Mutating a nanobody against a bacterial aldehyde-activating protein

The starting design was a nanobody of 113 residues, set against a bacterial aldehyde-activating protein mainly through its CDR1 and CDR2 loops. The structures and binding effects described here, however plausible, were computed and not measured.

Target sequence: METEAQKTRTGSCLCSGVQFEGRLKDNHVEACHCSMCRKWSAGPVIATPLDFDSVKFKSDSSLAWYKSSEWAERGFCSQCGSNLFYRLQDPEAKLLICMVGALDDDSDLHMERHICVDGKPDYYEFADDTPRLTSEELFAESS

Starting nanobody, numbered sequentially without an antibody scheme: DVQLQASGGGSVQAGGSLRLSCVASQNISGMPYVGWYRQVPGSQRERVALIVINVIIYAGSVEGRFTISRDNAKNSIYLQMNNLKPEDSAVYYCRAAGTNDYWGQGTQVTVSS

Here is the predicted structure of the unmutated complex.
Amino acid sequence: METEAQKTRTGSCLCSGVQFEGRLKDNHVEACHCSMCRKWSAGPVIATPLDFDSVKFKSDSSLAWYKSSEWAERGFCSQCGSNLFYRLQDPEAKLLICMVGALDDDSDLHMERHICVDGKPDYYEFADDTPRLTSEELFAESS
Amino acid sequence: DVQLQASGGGSVQAGGSLRLSCVASQNISGMPYVGWYRQVPGSQRERVALIVINVIIYAGSVEGRFTISRDNAKNSIYLQMNNLKPEDSAVYYCRAAGTNDYWGQGTQVTVSS
């Protein structure tokens, strides 16, 4: 078959108290440099959306959610502190974003772009040449 | 300090259309959350349509009939309401949120059968 579209991937936190599987929407990732992501992860987050309906948890006993804004929650392991997910609070959004470092195999993923670069400090740079969007540029995509 | 002014409400027959506008007193292009809510007296304010970052979300009861948009150049948020029903009658409130959370004062929509 010419398309190896989206295989089921597995992932976990450091302590395995959260274990999940699901398909990605594609093989691309984004880096977010906003101040909230940087405060949460001590650096930019690199993440990609999961196919919402494909996600299953083998274990979620230590999965906890922090309401980081009126519209969003951040998922983490309460035992080991691993940052795992970002989701919109509105259930009709069906948006679950995975921190790609939690995946067991992410070797075939590619950087697509950087977002919220208006929040990026000067002390780091990424070597890729993919697009860099400010927060305003990102928000304008919906209109 | 940002002030939101909602307008465009009015009385319309069932099946009609209205377009609501919400104009901000200052630049809101950096606010990731904009939306429209509605409230019937005695009920909680309910979500109608949102733009969150670049994701558009509708309440199931209005999907396919209502369209939210934002125009950052005009500091405005819009709600196009088509095929209106009597159950759409409410005060409609716009919202813009980021670090701070701002609400408009509301505009009345009345749909008669």

In CDR1, S29 hydrogen-bonded to target E136, P32 lay against target W71 and F139, and Y33 also met that tryptophan. In CDR2, V52 rested on target W71 and L88, I53 on target L138 and F139, and I57 on target D90 and A93, while N54 hydrogen-bonded to target E141. Framework R47 formed a salt bridge with target D90. Each design was compared with its parent, the best design up to that point.

The first design combined P32H and V52M, replacing the residues that linked target W71 to F139 and to L88. The nanobody's predicted grip was greatly loosened, and no reliable binding pose emerged. Both replacements were longer and may have crowded this hydrophobic surface.

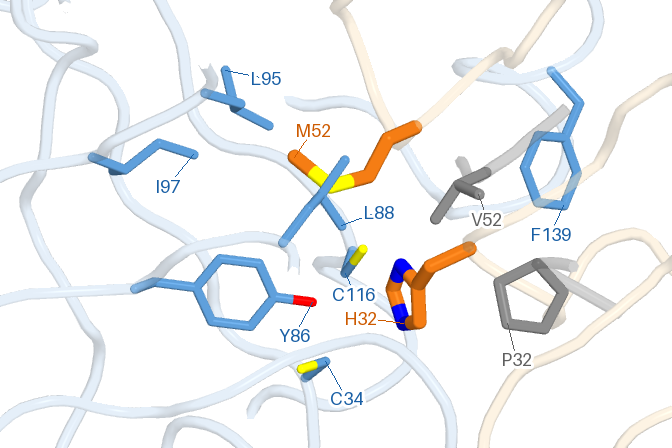
P32H and V52M near target Y86, L88, L95 and F139, with old side chains gray, new ones orange and target residues blue. Throughout, dashed lines are the polar contacts of just the one model drawn; only those that persist from model to model count as bonds in the text.

The next design carried S29N and A97N. S29 had hydrogen-bonded to target E136, and A97 in CDR3 had grazed target W71. Predicted association improved, and this design became the parent. N29 kept contact with E136 without the hydrogen bond, and N97 brushed target E70 and W71. Elsewhere, binder N54 gained contact with target L138, and framework R70 a backbone hydrogen bond to target S143, so a small resettling of the interface may explain the gain.

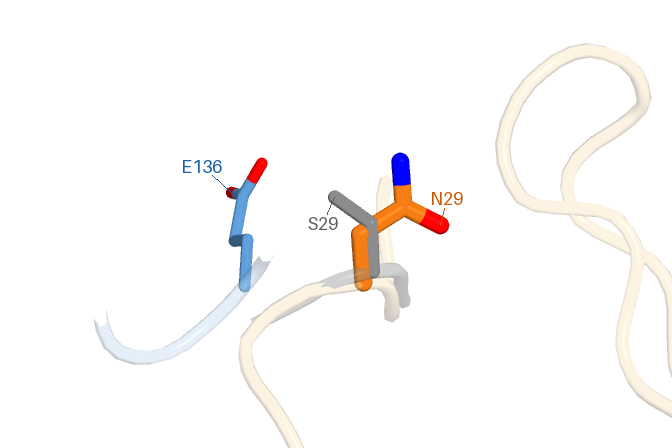
S29N beside target E136.

I56L and Y58F followed in CDR2, where I56 had rested on target S142 and Y58 had made no lasting contact. The pair made the nanobody superior to its parent in predicted binding, and both mutations were kept. L56 still lay on S142, and F58 lightly met target E92. Such similar contacts left the gain unexplained.

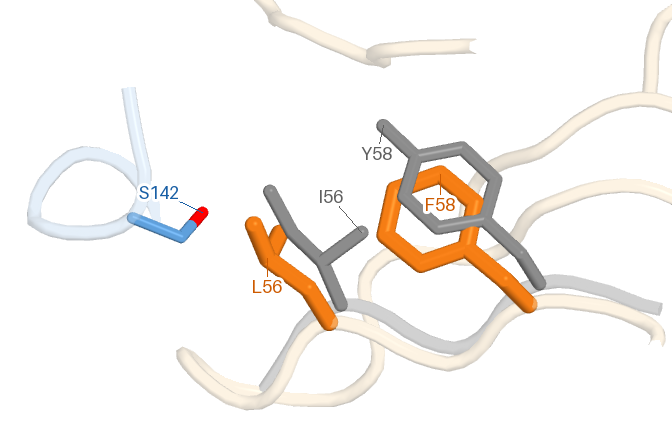
I56L and Y58F, with target S142.

N54D and F58K replaced the hydrogen-bond partner of target E141 and the ring that brushed target E92. The computed interface was far worse than the parent's, and the model found no dependable placement. Aspartate lacks asparagine's donor group and would face E141 with a like charge, a plausible cause, although the lysine may have contributed.

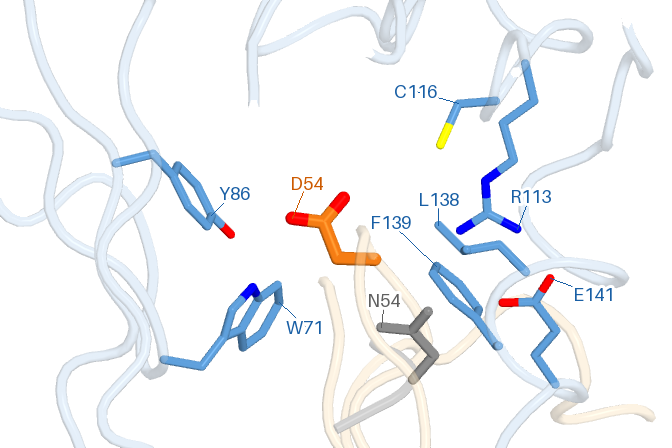
N54D overlaid on the parent's pose, near target R113, L138, F139 and E141.

G30L and N54Y altered a CDR1 glycine that grazed target E136 and F139, along with the asparagine bonded to target E141. Together they strongly hindered predicted binding. L30 contacted target S135 and E136, and Y54 lay on target L138, E141 and S142. Despite some gains elsewhere, the bond to E141 was gone, binder L56 left S142, and binder R70 lost its bond to target S143. The added bulk probably disturbed the fit along the target's C-terminal end.

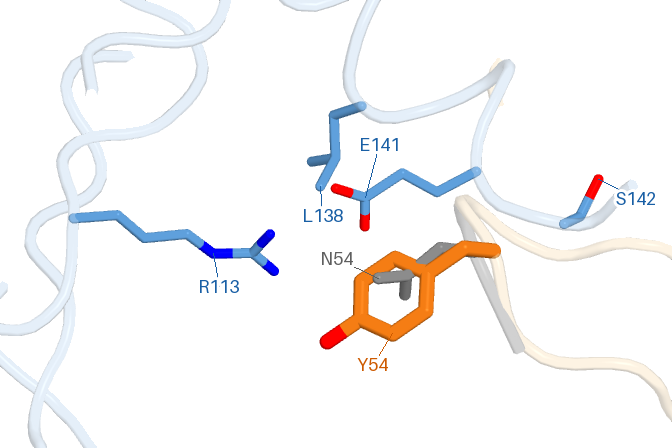
N54Y among target R113, L138, E141 and S142.

P32L and I57G came next. P32 had lain on target W71 and F139, and I57 on target D90, E92 and A93. Swapped into the parent, they severely impaired modelled binding and left no credible pose. Glycine removed a packing side chain and leucine released proline's backbone constraint, either of which could have unsettled a loop.

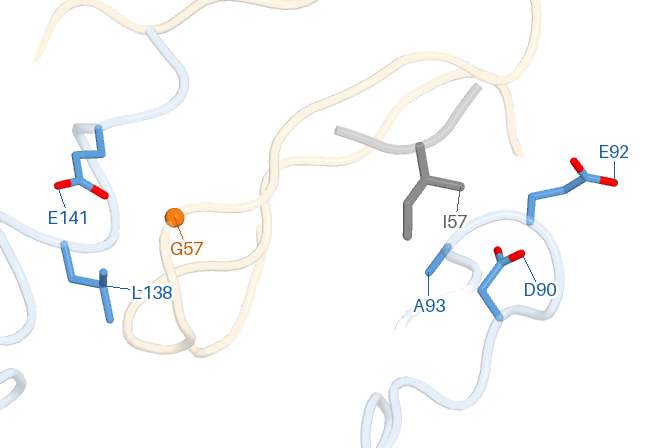
I57G overlaid on the parent's pose, near target D90, E92 and A93.

The nanobody was then altered by N29D, at the contact with target E136, and P32S, at the contact with target W71 and F139. Its predicted hold weakened sharply, and its position became uncertain. Aspartate likely repelled the glutamate, while serine offered the aromatic rings little nonpolar surface.

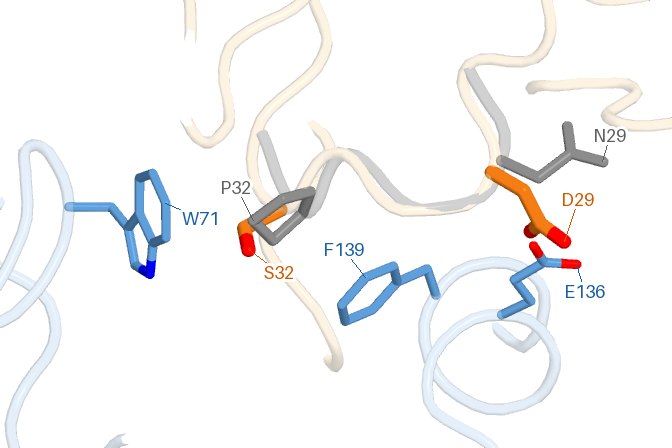
N29D and P32S overlaid on the parent's pose, with target W71, E136 and F139.

M31F and N97L changed two marginal contacts, M31 in CDR1 with target F139 and N97 with target E70 and W71. With these mutations, modelled association improved, giving a new parent. F31 still only skimmed F139, whereas L97 settled firmly against E70 and W71. Leucine plausibly suited the indole ring and the glutamate's aliphatic stem, although its effect was not separated from that of F31.

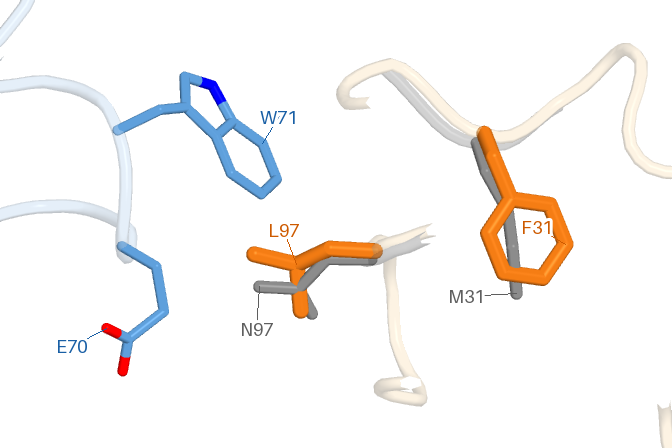
M31F and N97L, with target E70 and W71.

L50I and I51L exchanged isomers in CDR2. L50 had lightly touched target D90, and I51 target F139, S142 and S143. The result was predicted to be far inferior to the parent. I50 made no steady contact and L51 only grazed S142, while binder N54 lost target L138 and binder L56 lost S142. Moving the side-chain branches may have shifted the loop, suggesting that lightly contacting residues can position their neighbors.

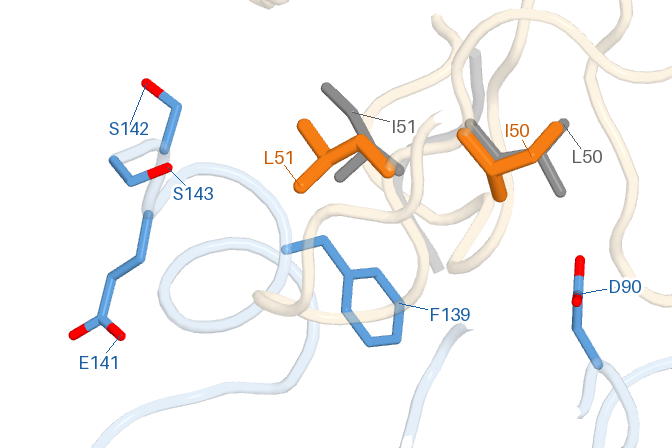
L50I and I51L near target D90, F139, S142 and S143.

P32T and I57Y revisited the proline on target W71 and F139 and the isoleucine on target D90, E92 and A93. The predicted interface fell far below the parent's, with no settled pose. Threonine could not reproduce proline's ring, and tyrosine may have been too large for the place isoleucine occupied.

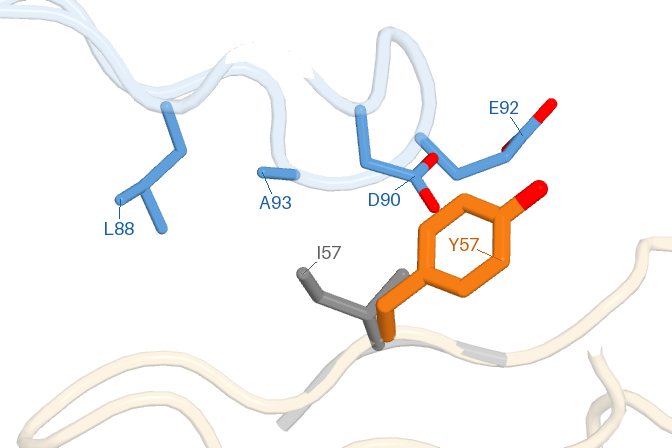
I57Y overlaid on the parent's pose, near target L88, D90, E92 and A93.

P32F and G98S both lay by target W71, which P32 contacted closely, along with target F139, and G98 in CDR3 only faintly. They greatly hindered computed binding, and no trustworthy complex formed. An aromatic residue might seem a natural partner for these rings, but the site possibly required proline's compact shape. The serine could also have constrained CDR3.

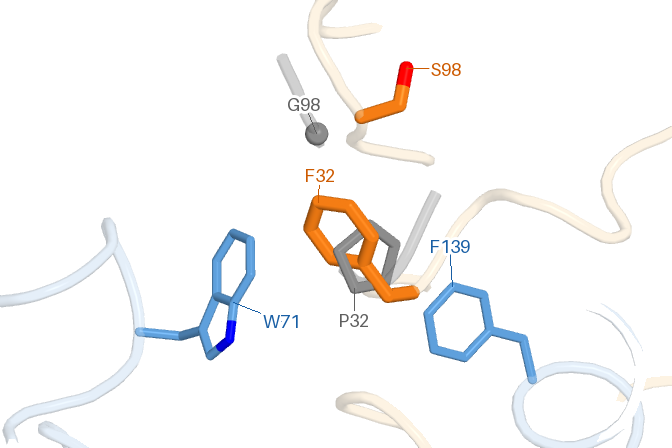
P32F and G98S with target W71 and F139.

I51P and I53G replaced an isoleucine that skimmed target F139, S142 and S143 and another that sat against target L138 and F139. In the parent background, they badly impaired predicted binding, leaving the pose unresolved. Glycine stripped away a hydrophobic contact, and proline may have distorted the strand entering the loop.

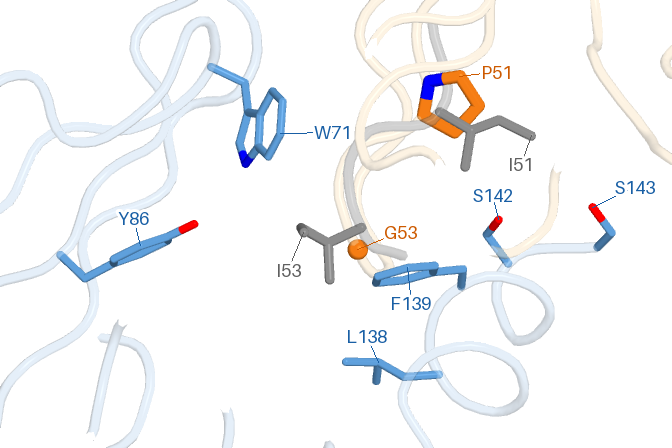
I51P and I53G overlaid on the parent's pose, near target L138, F139, S142 and S143.

The next mutations were V55K, where the CDR2 valine rested on target L88, and L97Y, where leucine covered target E70 and W71. The expected grip loosened greatly, and the nanobody could not be placed with confidence. A charge beside L88 would be costly to bury, and tyrosine may have overfilled the space by W71.

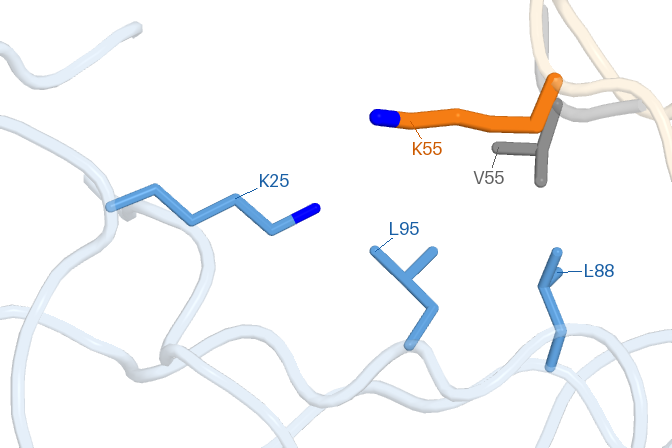
V55K overlaid on the parent's pose, near target K25, L88 and L95.

N29Y and F58W enlarged the residues that contacted target E136 and grazed target E92, respectively. Predicted association deteriorated markedly. Both new rings kept those same contacts, but binder N54 parted from target L138 and binder R70 from target F139. The bulk apparently bought nothing locally and may have tilted the nanobody away from the target's C-terminal helix.

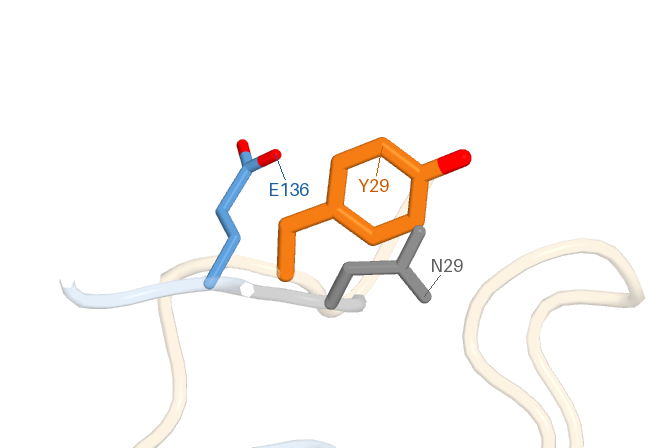
N29Y beside target E136.

N29D was then paired with L56Y, changing the residues on target E136 and S142. This design was modelled as a much poorer binder than the parent. D29 placed its negative charge close to E136, Y56 lay on target S143 instead of S142, and the contacts of binder N54 with target L138 and binder R70 with target F139 were again lost. Repulsion and the larger ring could both have contributed.

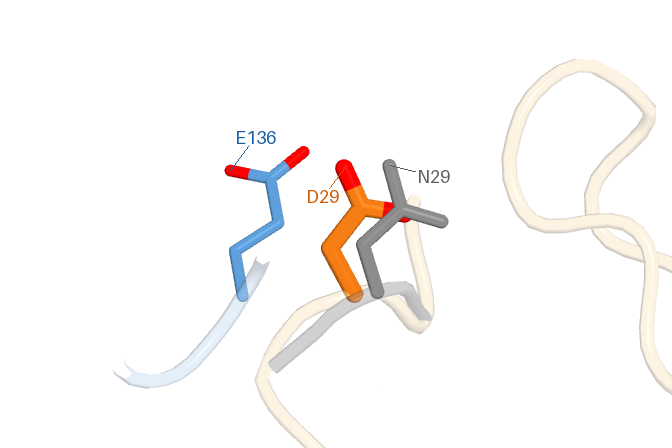
N29D beside target E136.

V52M and F58K were combined next, replacing the valine on target W71 and L88 and the phenylalanine at the edge of target E92. The computed interface was much worse, with no reliable pose. Each mutation had already appeared in another design that lost its pose, so neither could be singled out. Methionine may have fitted poorly, and any attraction between lysine and E92 was evidently insufficient.

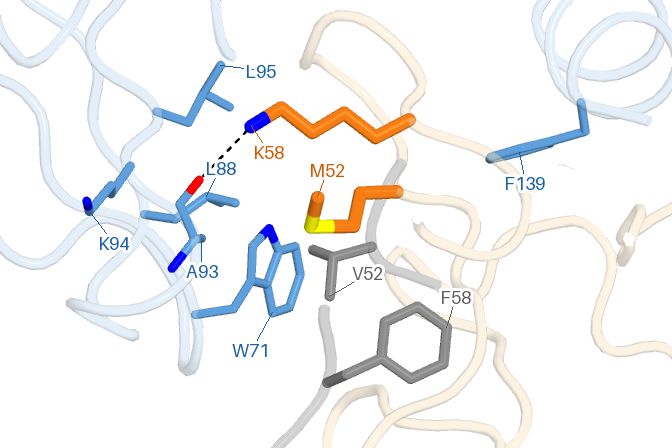
V52M and F58K near target W71, L88, A93 and L95.

V55N and L97V changed the contacts with target L88 and with target E70 and W71. The pair hindered predicted binding, though less than the other losing designs had. N55 stayed on L88, V97 only brushed E70 and W71, and binder R95 gained a salt bridge to E70. That bridge apparently did not make up for a polar group against leucine and a shorter reach at position 97.

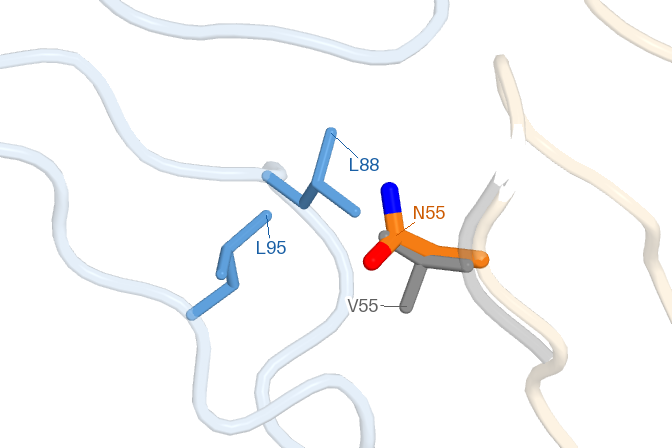
V55N near target L88 and L95.

P32Y and N54Q replaced the proline on target W71 and F139 and the asparagine that touched target L138 and bonded to target E141. Introduced into the parent, they severely impaired predicted binding, and no convincing pose remained. Glutamine kept the amide but may have carried it too far, while tyrosine probably fitted no better than earlier replacements for proline.

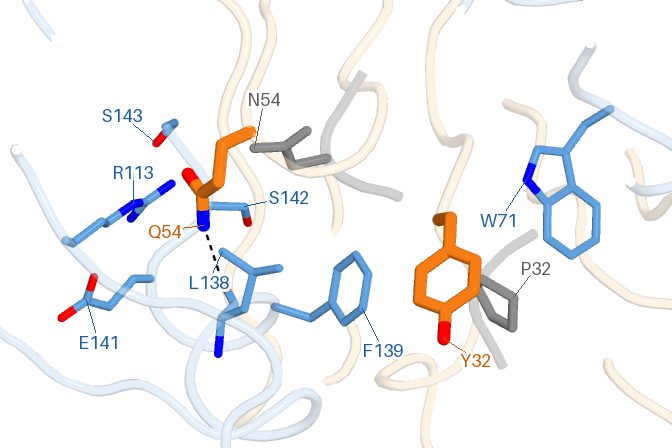
P32Y and N54Q near target W71, L138, F139 and E141.

The best design overall was therefore the one completed by M31F and N97L, which differed from the start by S29N, M31F, I56L, Y58F and A97L. It was predicted to bind far better than the starting nanobody, although its modelled interface was only moderately confident.

Final sequence: DVQLQASGGGSVQAGGSLRLSCVASQNINGFPYVGWYRQVPGSQRERVALIVINVLIFAGSVEGRFTISRDNAKNSIYLQMNNLKPEDSAVYYCRALGTNDYWGQGTQVTVSS

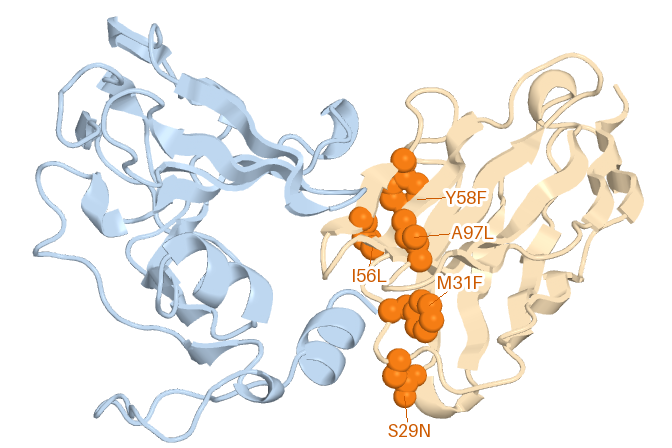
The final complex, with the target pale blue, the nanobody pale orange and side chains that differ from the start as orange spheres.

Because mutations came in pairs, the preferences of individual positions remained inferences. The predictions favored compact nonpolar residues against target W71, L88, L138 and F139, supplied by binder P32, V52, I53 and V55, with Y33 and L97 also on W71. Around this core, they favored a short neutral amide at binder position 54 for target E141, a small uncharged residue at 29 by target E136, leucine at 56 on target S142, and isoleucine at 57 beside the salt bridge from binder R47 to target D90. They argued against replacing P32, placing acids beside target E136 or E141, putting polar groups on target L88, reshaping binder L50 and I51, and adding large rings at binder positions 29, 54, 56, 57 or 97.